The target was the UPF0235 protein EYC69_13265 from Bacteroidota.

Target sequence: MTLFVRIKPNQRLDLIERVNNEWQIRLKAPAVDGKANDHLLTFLSQVLNLPKAAILIKRGHSSRMKYLEINATTDYVLGKLEALVNE

Starting nanobody, numbered sequentially rather than by an antibody scheme: EVQLVESGGGLVQPGGSLRLSCAASGRYISQLTFGWFRQAPGKGRELVASIGILDGSTYYPDSVEGRFTISRDNAKRMVYLQMNSLRAEDTAVYYCAARGILTPPDEYDYWGQGTQVTVSS

This is the structural model for those sequences.
């Protein structure tokens, strides 16, 4: 499935939120190239209980706006993400 | 602005049971790992239970395995520690703590003020 996310680096906590019908991920990692991208993949891997190899940055490697290809069903991914934000 | 408030501490006899509660306030509590720590006088803090995000896996050190059970109720924003078969060495201040999923397990981000548990013998 394809997931579009907005990245906010240099935050106090790693978390995902739903803002104006967009997925937004806050990361503690600095806004430095490969470090923020690796931190993002690690975060999603743990939140979704998927291997990092199942999560690819398809577009936006140098952008805060990223398109991700995730090797799982839409229902699985959105079900997990909805459970995290609807508390 | 995550805040943690422990309750349920008190005096209990050896072999007794006690249930600690941790009320969590703030946003996105379901995205936090929770732990219970204890600190006896003159000793360092010791992790005695942890529970991952959502219905995540639990961890216990050997000293409390089989006697302590951590649980969480995300709808009520509560974390619990059920303590059974209590011993004198369980006497300590017990702290609820929380960390983000990527925070190292020895670096908890948020802490409560603690609740005293005394096992009299």
């Amino acid at each position: 499935m394809t997931l579009f996310v907005r990245i906010k680096p240099n935050q106090r906590l790693d978390l995902i939120e739903r803002v104006n019908n967009e997925w937004q991920i806050r990361l503690k990692a600095p806004a430095v190239d490969g470090k923020a991208n690796d931190h993002l993949l690690t975060f999603l891997s743990q939140v979704l209980n998927l291997p990092k190899a199942a999560i690819l940055i398809k577009r936006g490697h140098s952008s805060r706006m990223k398109y991700l290809e995730i090797n799982a069903t839409t229902d699985y991914v959105l079900g997990k993400l909805e459970a995290l934000v609807n508390e | 602005e995550v805040q943690l408030v422990e309750s349920g501490g008190g005096l209990v006899q050896p072999g007794g049971s006690l249930r600690l509660s941790c009320a969590a306030s703030g946003r996105y509590i379901s995205q936090l790992t929770f732990g219970w720590f204890r600190q006896a006088p003159g000793k360092g803090r010791e992790l005695v239970a942890s529970i991952g995000i959502l219905d995540g896996s639990t961890y216990y050190p050997d000293s409390v395995e089989g006697r302590f059970t951590i649980s969480r109720d995300n709808a009520k924003r509560m974390v619990y520690l059920q303590m059974n078969s209590l011993r004198a060495e369980d006497t300590a201040v017990y702290y609820c703590a929380a960390r983000g999923i990527l925070t190292p397990p020895d670096e908890y981000d948020y802490w409560g003020q603690g609740t005293q548990v005394t096992v009299s013998s």

No binding was measured for this work; every structure and outcome described was computed.

## Round 1: L54V, I101L

L54V in CDR2 and I101L in CDR3 together gave a poorer predicted binder than the starting design, which remained the incumbent. Leu54 had rested against the target's helical Ala83 and Leu84, whereas the shorter valine only grazed Gln46. Leu101 kept target Phe43 and Gln46 but lost Val47, as did the binder's Ile53. Reduced hydrophobic coverage of the helices was a plausible cause.

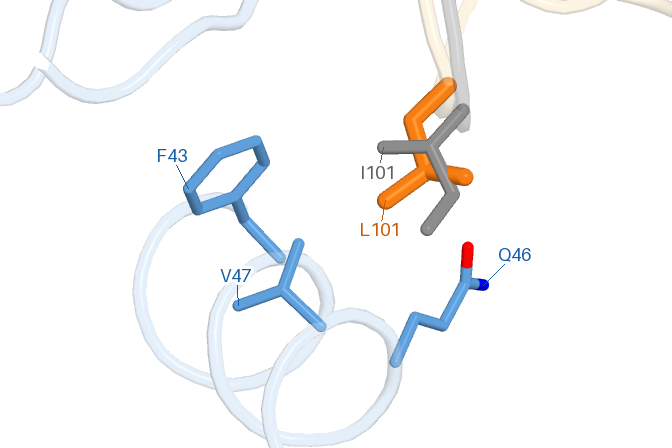
I101L near target Phe43, Gln46 and Val47, with the old side chain gray, the new one orange and the target's residues blue. In every panel, a dashed line is a polar contact in that particular model; the description keeps to bonds found in a majority of the models.

## Round 2: S30A

The CDR1 mutation S30A ranked better and was carried forward. Ser30 had hydrogen-bonded to the backbone of target Leu84 and lain against Glu87; alanine made only light contact with these and Ala83. The bond was evidently dispensable, perhaps because it scarcely repaid the cost of removing water from the hydroxyl.

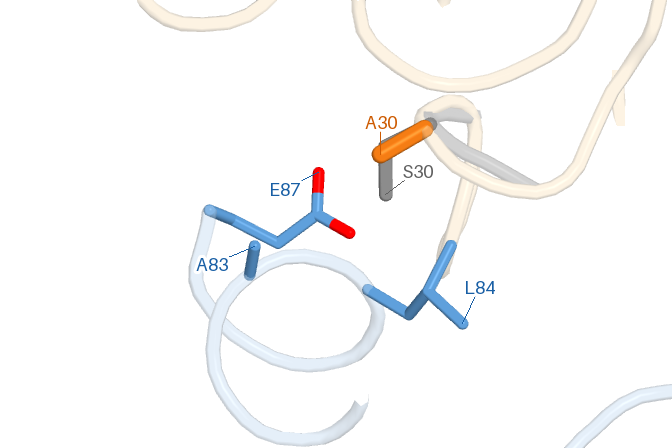
S30A beside target Ala83, Leu84 and Glu87.

## Round 3: A30S, Q31N, L54V

A30S and Q31N in CDR1, with L54V in CDR2, ranked far worse than the incumbent. No reliable binding mode emerged. Gln31 had nestled against target Leu15, Ile16 and Leu84, hydrogen-bonding to the backbone of Ile16 and Leu84. Asparagine, one methylene shorter, might not have spanned that site. Both other substitutions had appeared in designs with a defined interface, casting suspicion on Q31N without isolating it.

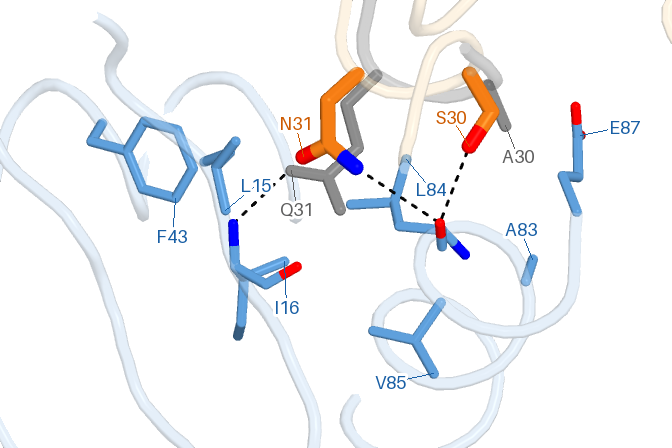
Q31N and A30S near target Leu15, Ile16, Ala83, Leu84 and Glu87.

## Round 4: L32Q, I53L, I101T

Combining L32Q, I53L and I101T, one in each CDR, was computed to be highly unfavorable. The variant could not be placed reliably. Previously, Leu32 had brushed target Leu13, Ile53 had met Val47, and Ile101 had covered Phe43, Gln46 and Val47. Polar replacements at 32 and 101 may have suited these largely hydrophobic partners poorly.

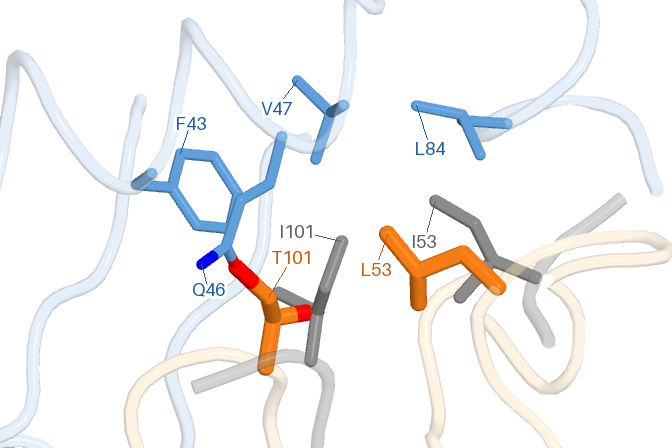
I101T and I53L near target Phe43, Gln46, Val47 and Leu84.

## Round 5: I53T

I53T in CDR2 ranked about level with the incumbent and was not retained. Threonine gave up isoleucine's contact with target Val47. The binder's Ile101 also lost Val47, Leu54 left Ala83, and Tyr28 lost its hydrogen bond to Glu17. These interactions apparently contributed little on balance.

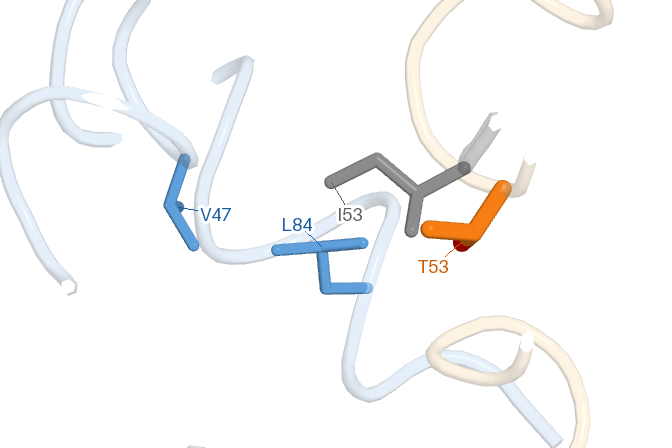
I53T near target Val47 and Leu84.

## Round 6: I53L, I101H, L102Y

I53L in CDR2, with I101H and L102Y in CDR3, produced a much poorer predicted binder. Its position on the target was uncertain. In the incumbent, Leu102 had lain among target Asp14, His39, Thr42, Phe43 and Gln46, next to Ile101, while Ile53 met Val47. Rigid, partly polar rings may have fitted this mostly helical surface less well than aliphatic side chains.

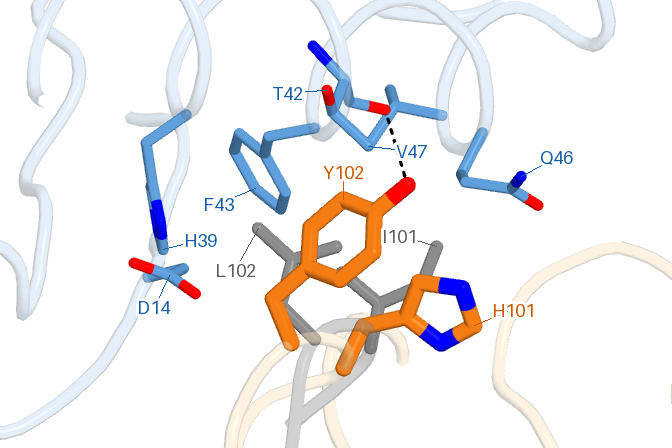
L102Y and I101H near target Asp14, His39, Thr42, Phe43, Gln46 and Val47.

## Round 7: G100N, I101R, T103N

The CDR3 mutations G100N, I101R and T103N were predicted to destabilize the complex severely. No dependable arrangement was found. Gly100 and Thr103 had only skimmed target Leu13 and Lys28, respectively. Arginine introduced a charge where Ile101 had met Phe43 and Val47, and replacing glycine may have restricted the loop's conformation; these effects could not be separated.

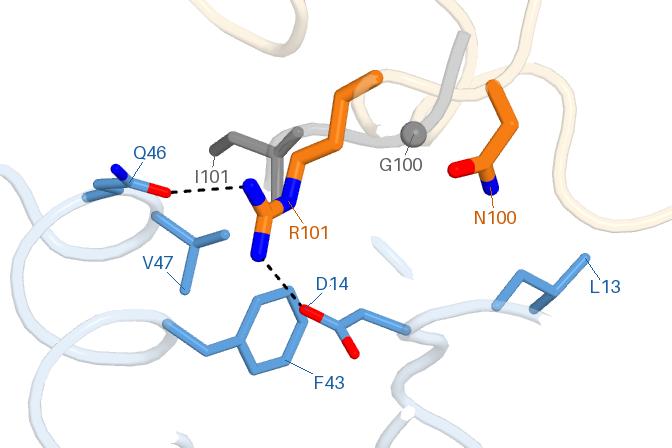
I101R and G100N near target Leu13, Asp14, Phe43, Gln46 and Val47.

## Round 8: I29L, F34M, I53A

With I29L and F34M in CDR1 and I53A in CDR2, the design was superior by the score and became the incumbent. Ile29 had grazed target Glu87, whereas Leu29 hydrogen-bonded to it through its own backbone. Residue 34 stayed clear of the target, and Ala53 relinquished Val47. The binder's Tyr110 gained contact with target Leu13, while Tyr28, Leu54 and Ile101 suffered the same losses as in round 5. Repositioned loops might have accounted for the gain, but no single mutation could be credited.

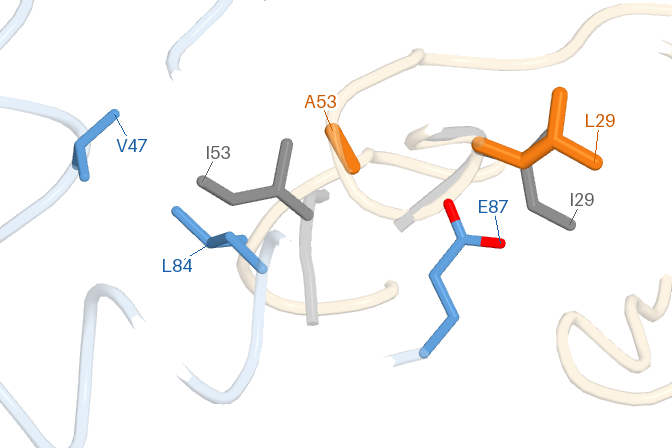
I29L and I53A near target Val47, Leu84 and Glu87.

## Round 9: Y28L, L29P

The CDR1 pair Y28L and L29P ranked far below the incumbent. The model settled on no trustworthy complex. Tyr28 had lain across the target's strand residues Leu15 and Glu17 and helical Val85, and the backbone of both Tyr28 and Leu29 had bonded to Glu87. Leucine offers less surface than tyrosine, and proline lacks an amide hydrogen to donate, so either could have disturbed this region.

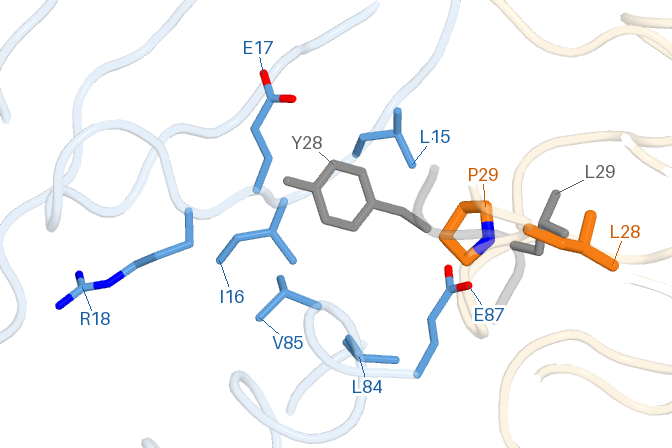
Y28L and L29P, with the variant laid onto the earlier design's pose, near target Leu15, Glu17, Val85 and Glu87.

## Round 10: A30L, L102H

A30L in CDR1 and L102H in CDR3 were far inferior by the score. His102 preserved much of leucine's footprint and added hydrogen bonds to target Asp14 and Gln46. Leu30 leaned on Glu87 in place of alanine's slight contact with Leu84. Meanwhile, the binder's Gln31 lost its bond to the Leu84 backbone and Leu32 lost Leu13. Bulk at 30 may have displaced CDR1, or burying histidine may have cost more than its bonds returned.

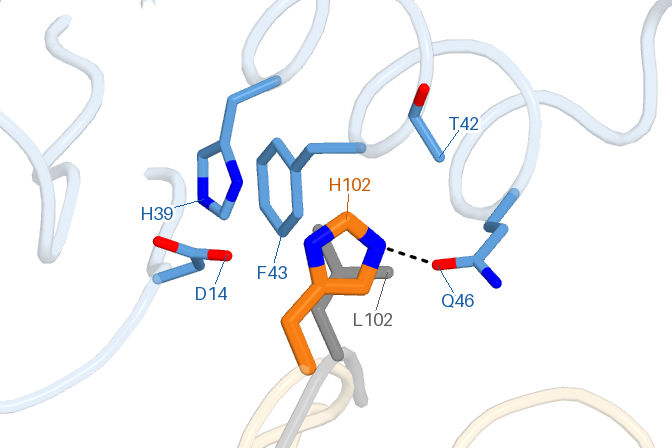
L102H among target Asp14, His39, Thr42, Phe43 and Gln46.

## Round 11: Y28R, G100K, Y110S

Y28R in CDR1, with G100K and Y110S in CDR3, was computed to be strongly unfavorable. The variant had no well-defined placement. It lacked both the ring that had covered target Leu15, Glu17 and Val85 and the one that had met Arg12 and Leu13. Lys100 also brought positive charge near the loop bearing target Arg12, a possible further penalty.

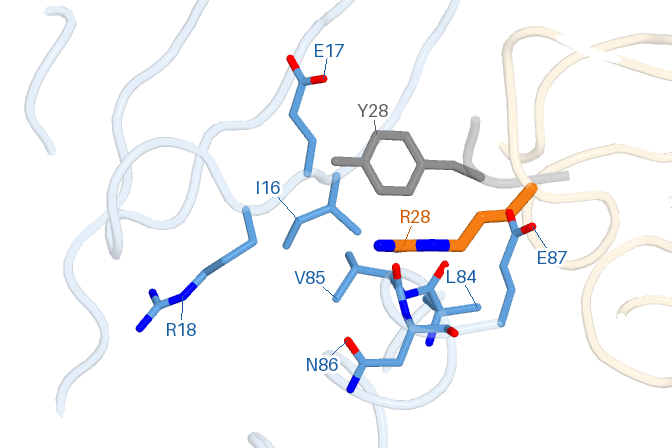
Y28R, with the variant laid onto the earlier design's pose, near target Glu17, Arg18, Val85 and Glu87.

## Round 12: P104S

P104S in CDR3 left predicted binding essentially unchanged, and the incumbent was kept. Neither proline nor serine engaged the target consistently, although the binder's Tyr28 lost contact with target Leu15. The loop apparently did not depend on proline's rigidity here.

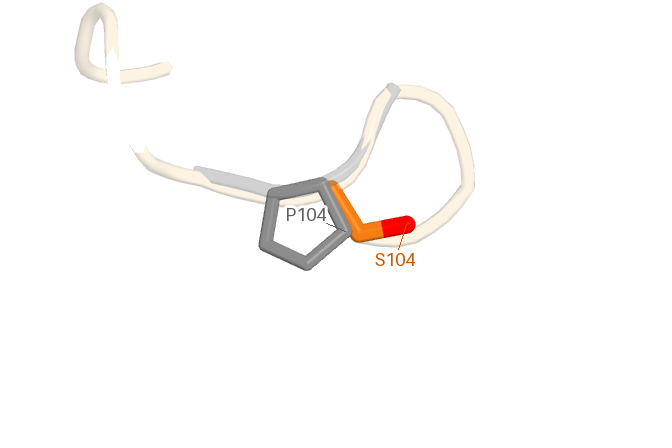
P104S, with no target residue close enough to be drawn.

## Round 13: Y28V, L54V

Y28V in CDR1 and L54V in CDR2 yielded a far poorer predicted binder. Val28 retained target Leu15 but lost Glu17, Val85 and the bond to Glu87, while residue 54 shifted from Gln46 to Val47. Leu29 also lost its bond to Glu87, Gln31 its side-on contact with Ile16, and Leu102 its contact with Asp14. The pattern suggested that tyrosine's broad ring helped seat CDR1, though L54V may have shared responsibility.

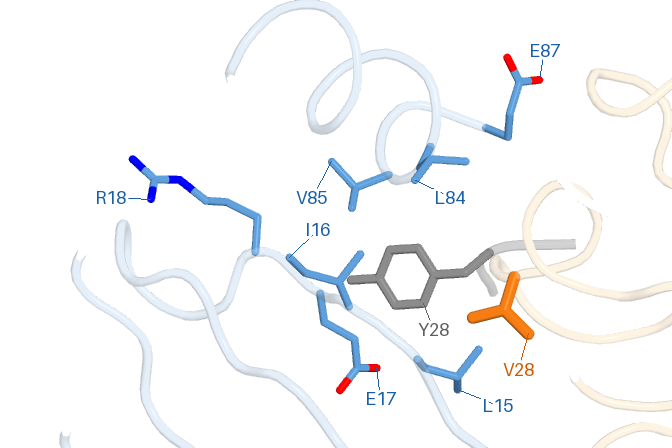
Y28V near target Leu15, Glu17, Val85 and Glu87.

## Round 14: L29F, L54Q

L29F in CDR1 and L54Q in CDR2 were predicted to destabilize the complex greatly. Phe29 lost the backbone bond to target Glu87. Gln54 preserved leucine's contact with Gln46 and added hydrogen bonds to the backbone of Gln46 and Val47. Those bonds evidently did not compensate, perhaps because polar groups here were equally well satisfied by water, or because phenylalanine distorted CDR1.

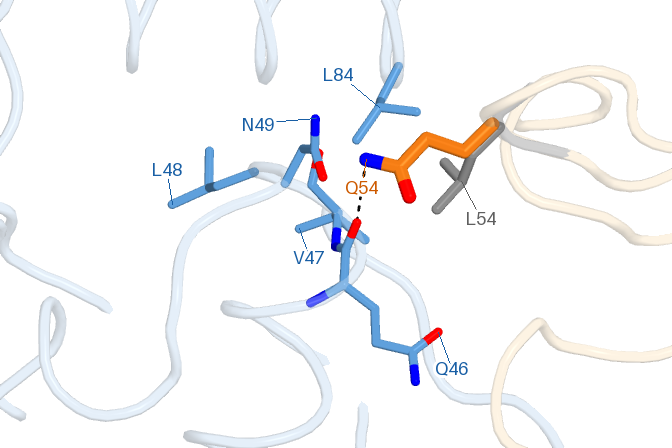
L54Q near target Gln46, Val47, Leu48 and Asn49.

## Round 15: R99Y, Y110N

In CDR3, R99Y and Y110N ranked worse than the incumbent. Tyr99 brushed target Leu13, where arginine had made no lasting contact, but Asn110 abandoned Arg12 and Leu13. The binder's Asp109 switched its salt bridge from target Lys28 to Arg12, Glu107 paired with Lys28, and Leu102 lost Asp14. The new charge pairs seemingly failed to replace the aromatic contact at 110.

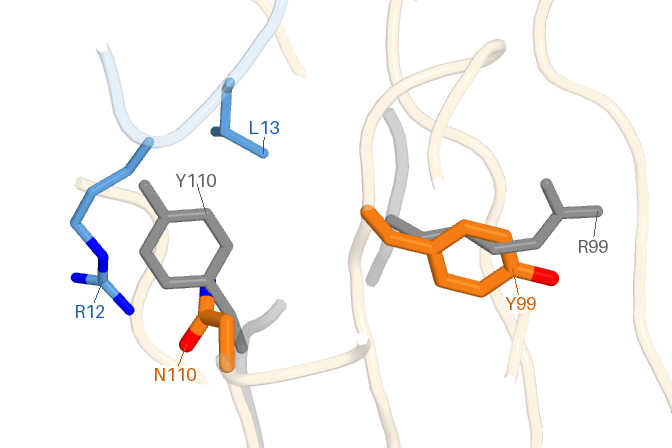
Y110N and R99Y beside target Arg12 and Leu13.

## Round 16: R27T, T33N

The CDR1 mutations R27T and T33N gave a better predicted binder, and both were carried forward. Arg27 had grazed target Glu87; threonine lightly met Leu13 and Leu15 as well. Residue 33 remained off the interface. Tyr28 lost its backbone bond to Glu87, Leu102 lost Asp14, and Tyr110 lost Leu13, so the contacts did not readily explain the gain. Relief of repulsion was possible, since Arg27 had lain near target Arg26 in the starting design.

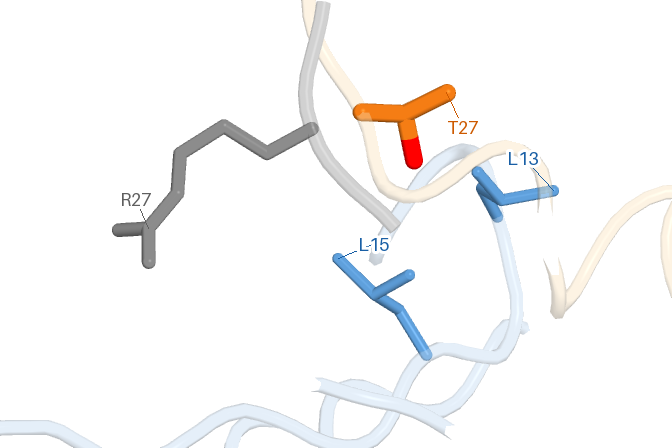
R27T beside target Leu13 and Leu15.

## Round 17: L29F, A30K, D109T

L29F and A30K in CDR1, with D109T in CDR3, were inferior by the score. Phe29 brushed target Glu87, which Leu29 no longer engaged. Lys30 traded alanine's contact with Leu84 for hydrogen bonds to the backbone of Ala83 and Asn86, and Gln31 lost its bond to Leu84, as with Leu30 earlier. Leu102 regained Asp14, but uncharged Thr109 only skimmed Arg12 and Lys28. Crowding beside Gln31 and the lost salt bridge to Lys28 were both plausible causes.

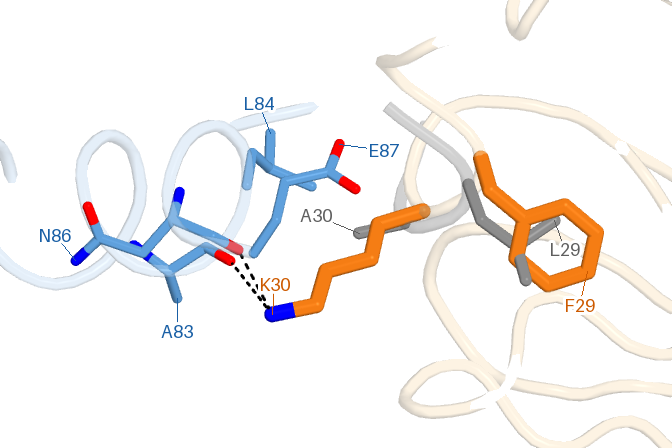
A30K and L29F near target Ala83, Leu84, Asn86 and Glu87.

## Round 18: Q31A, L102Y, Y110I

Q31A in CDR1, with L102Y and Y110I in CDR3, ranked far worse. No credible complex was obtained. Alanine could not reproduce Gln31's bonds to the backbone of target Ile16 and Leu84, tyrosine added bulk where Leu102 had met His39, Thr42, Phe43 and Gln46, and isoleucine replaced a tyrosine bonded to the Arg12 backbone. Any of these could have contributed.

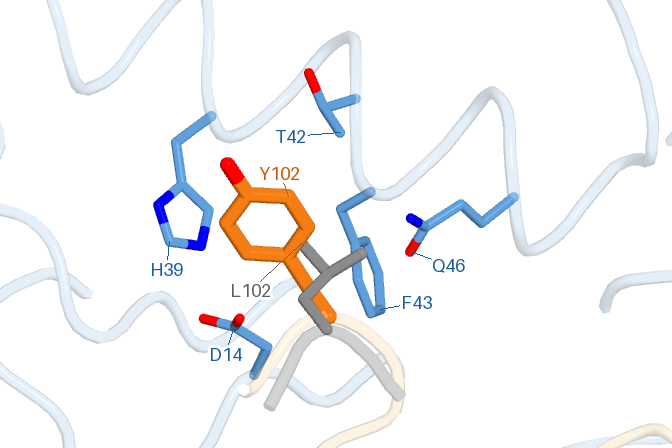
L102Y among target Asp14, His39, Thr42, Phe43 and Gln46.

## Final design and target preferences

The round 16 design was the best overall and ranked far better than the start, with a confidently predicted interface. It carried R27T, I29L, S30A, T33N, F34M and I53A.

Final sequence: EVQLVESGGGLVQPGGSLRLSCAASGTYLAQLNMGWFRQAPGKGRELVASIGALDGSTYYPDSVEGRFTISRDNAKRMVYLQMNSLRAEDTAVYYCAARGILTPPDEYDYWGQGTQVTVSS

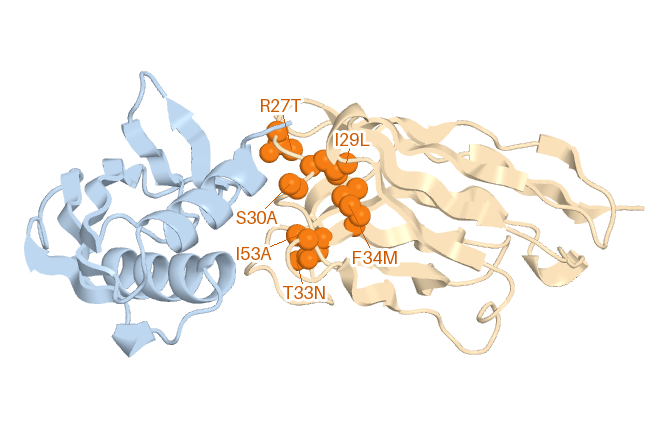
The whole final complex, with the target pale blue, the binder pale orange and side chains that differ from the start shown as orange spheres.

The predictions favored keeping the main contacts and adjusting the residues around them, although most evidence came from combined mutations. In CDR1, they favored a broad aromatic ring at 28 over target Leu15, Glu17, Val85 and Glu87, and glutamine at 31 to reach the backbone of Ile16 and Leu84. Alanine suited position 30, the only gain traced to a single mutation, and Leu32 covered target Leu13.

Against the target's helices, they favored leucine at 54, beside Gln46 and Val47, and at 102, among His39, Thr42, Phe43 and Gln46. Every variant replacing Ile101 ranked worse, although it was not among the final contacts. Asp109 and framework Arg77 supplied salt bridges to target Lys28 and Glu87, respectively, and Tyr110 bonded to the Arg12 backbone. Positions 53 and 104 tolerated smaller or polar residues.

The predictions disfavored designs with bulk at 30, shorter side chains at 31, no tyrosine at 28 or 110, or rings and polar groups at 101 and 102. New hydrogen bonds at 30, 54 and 102 did not rescue variants that gave up the aliphatic side chains there.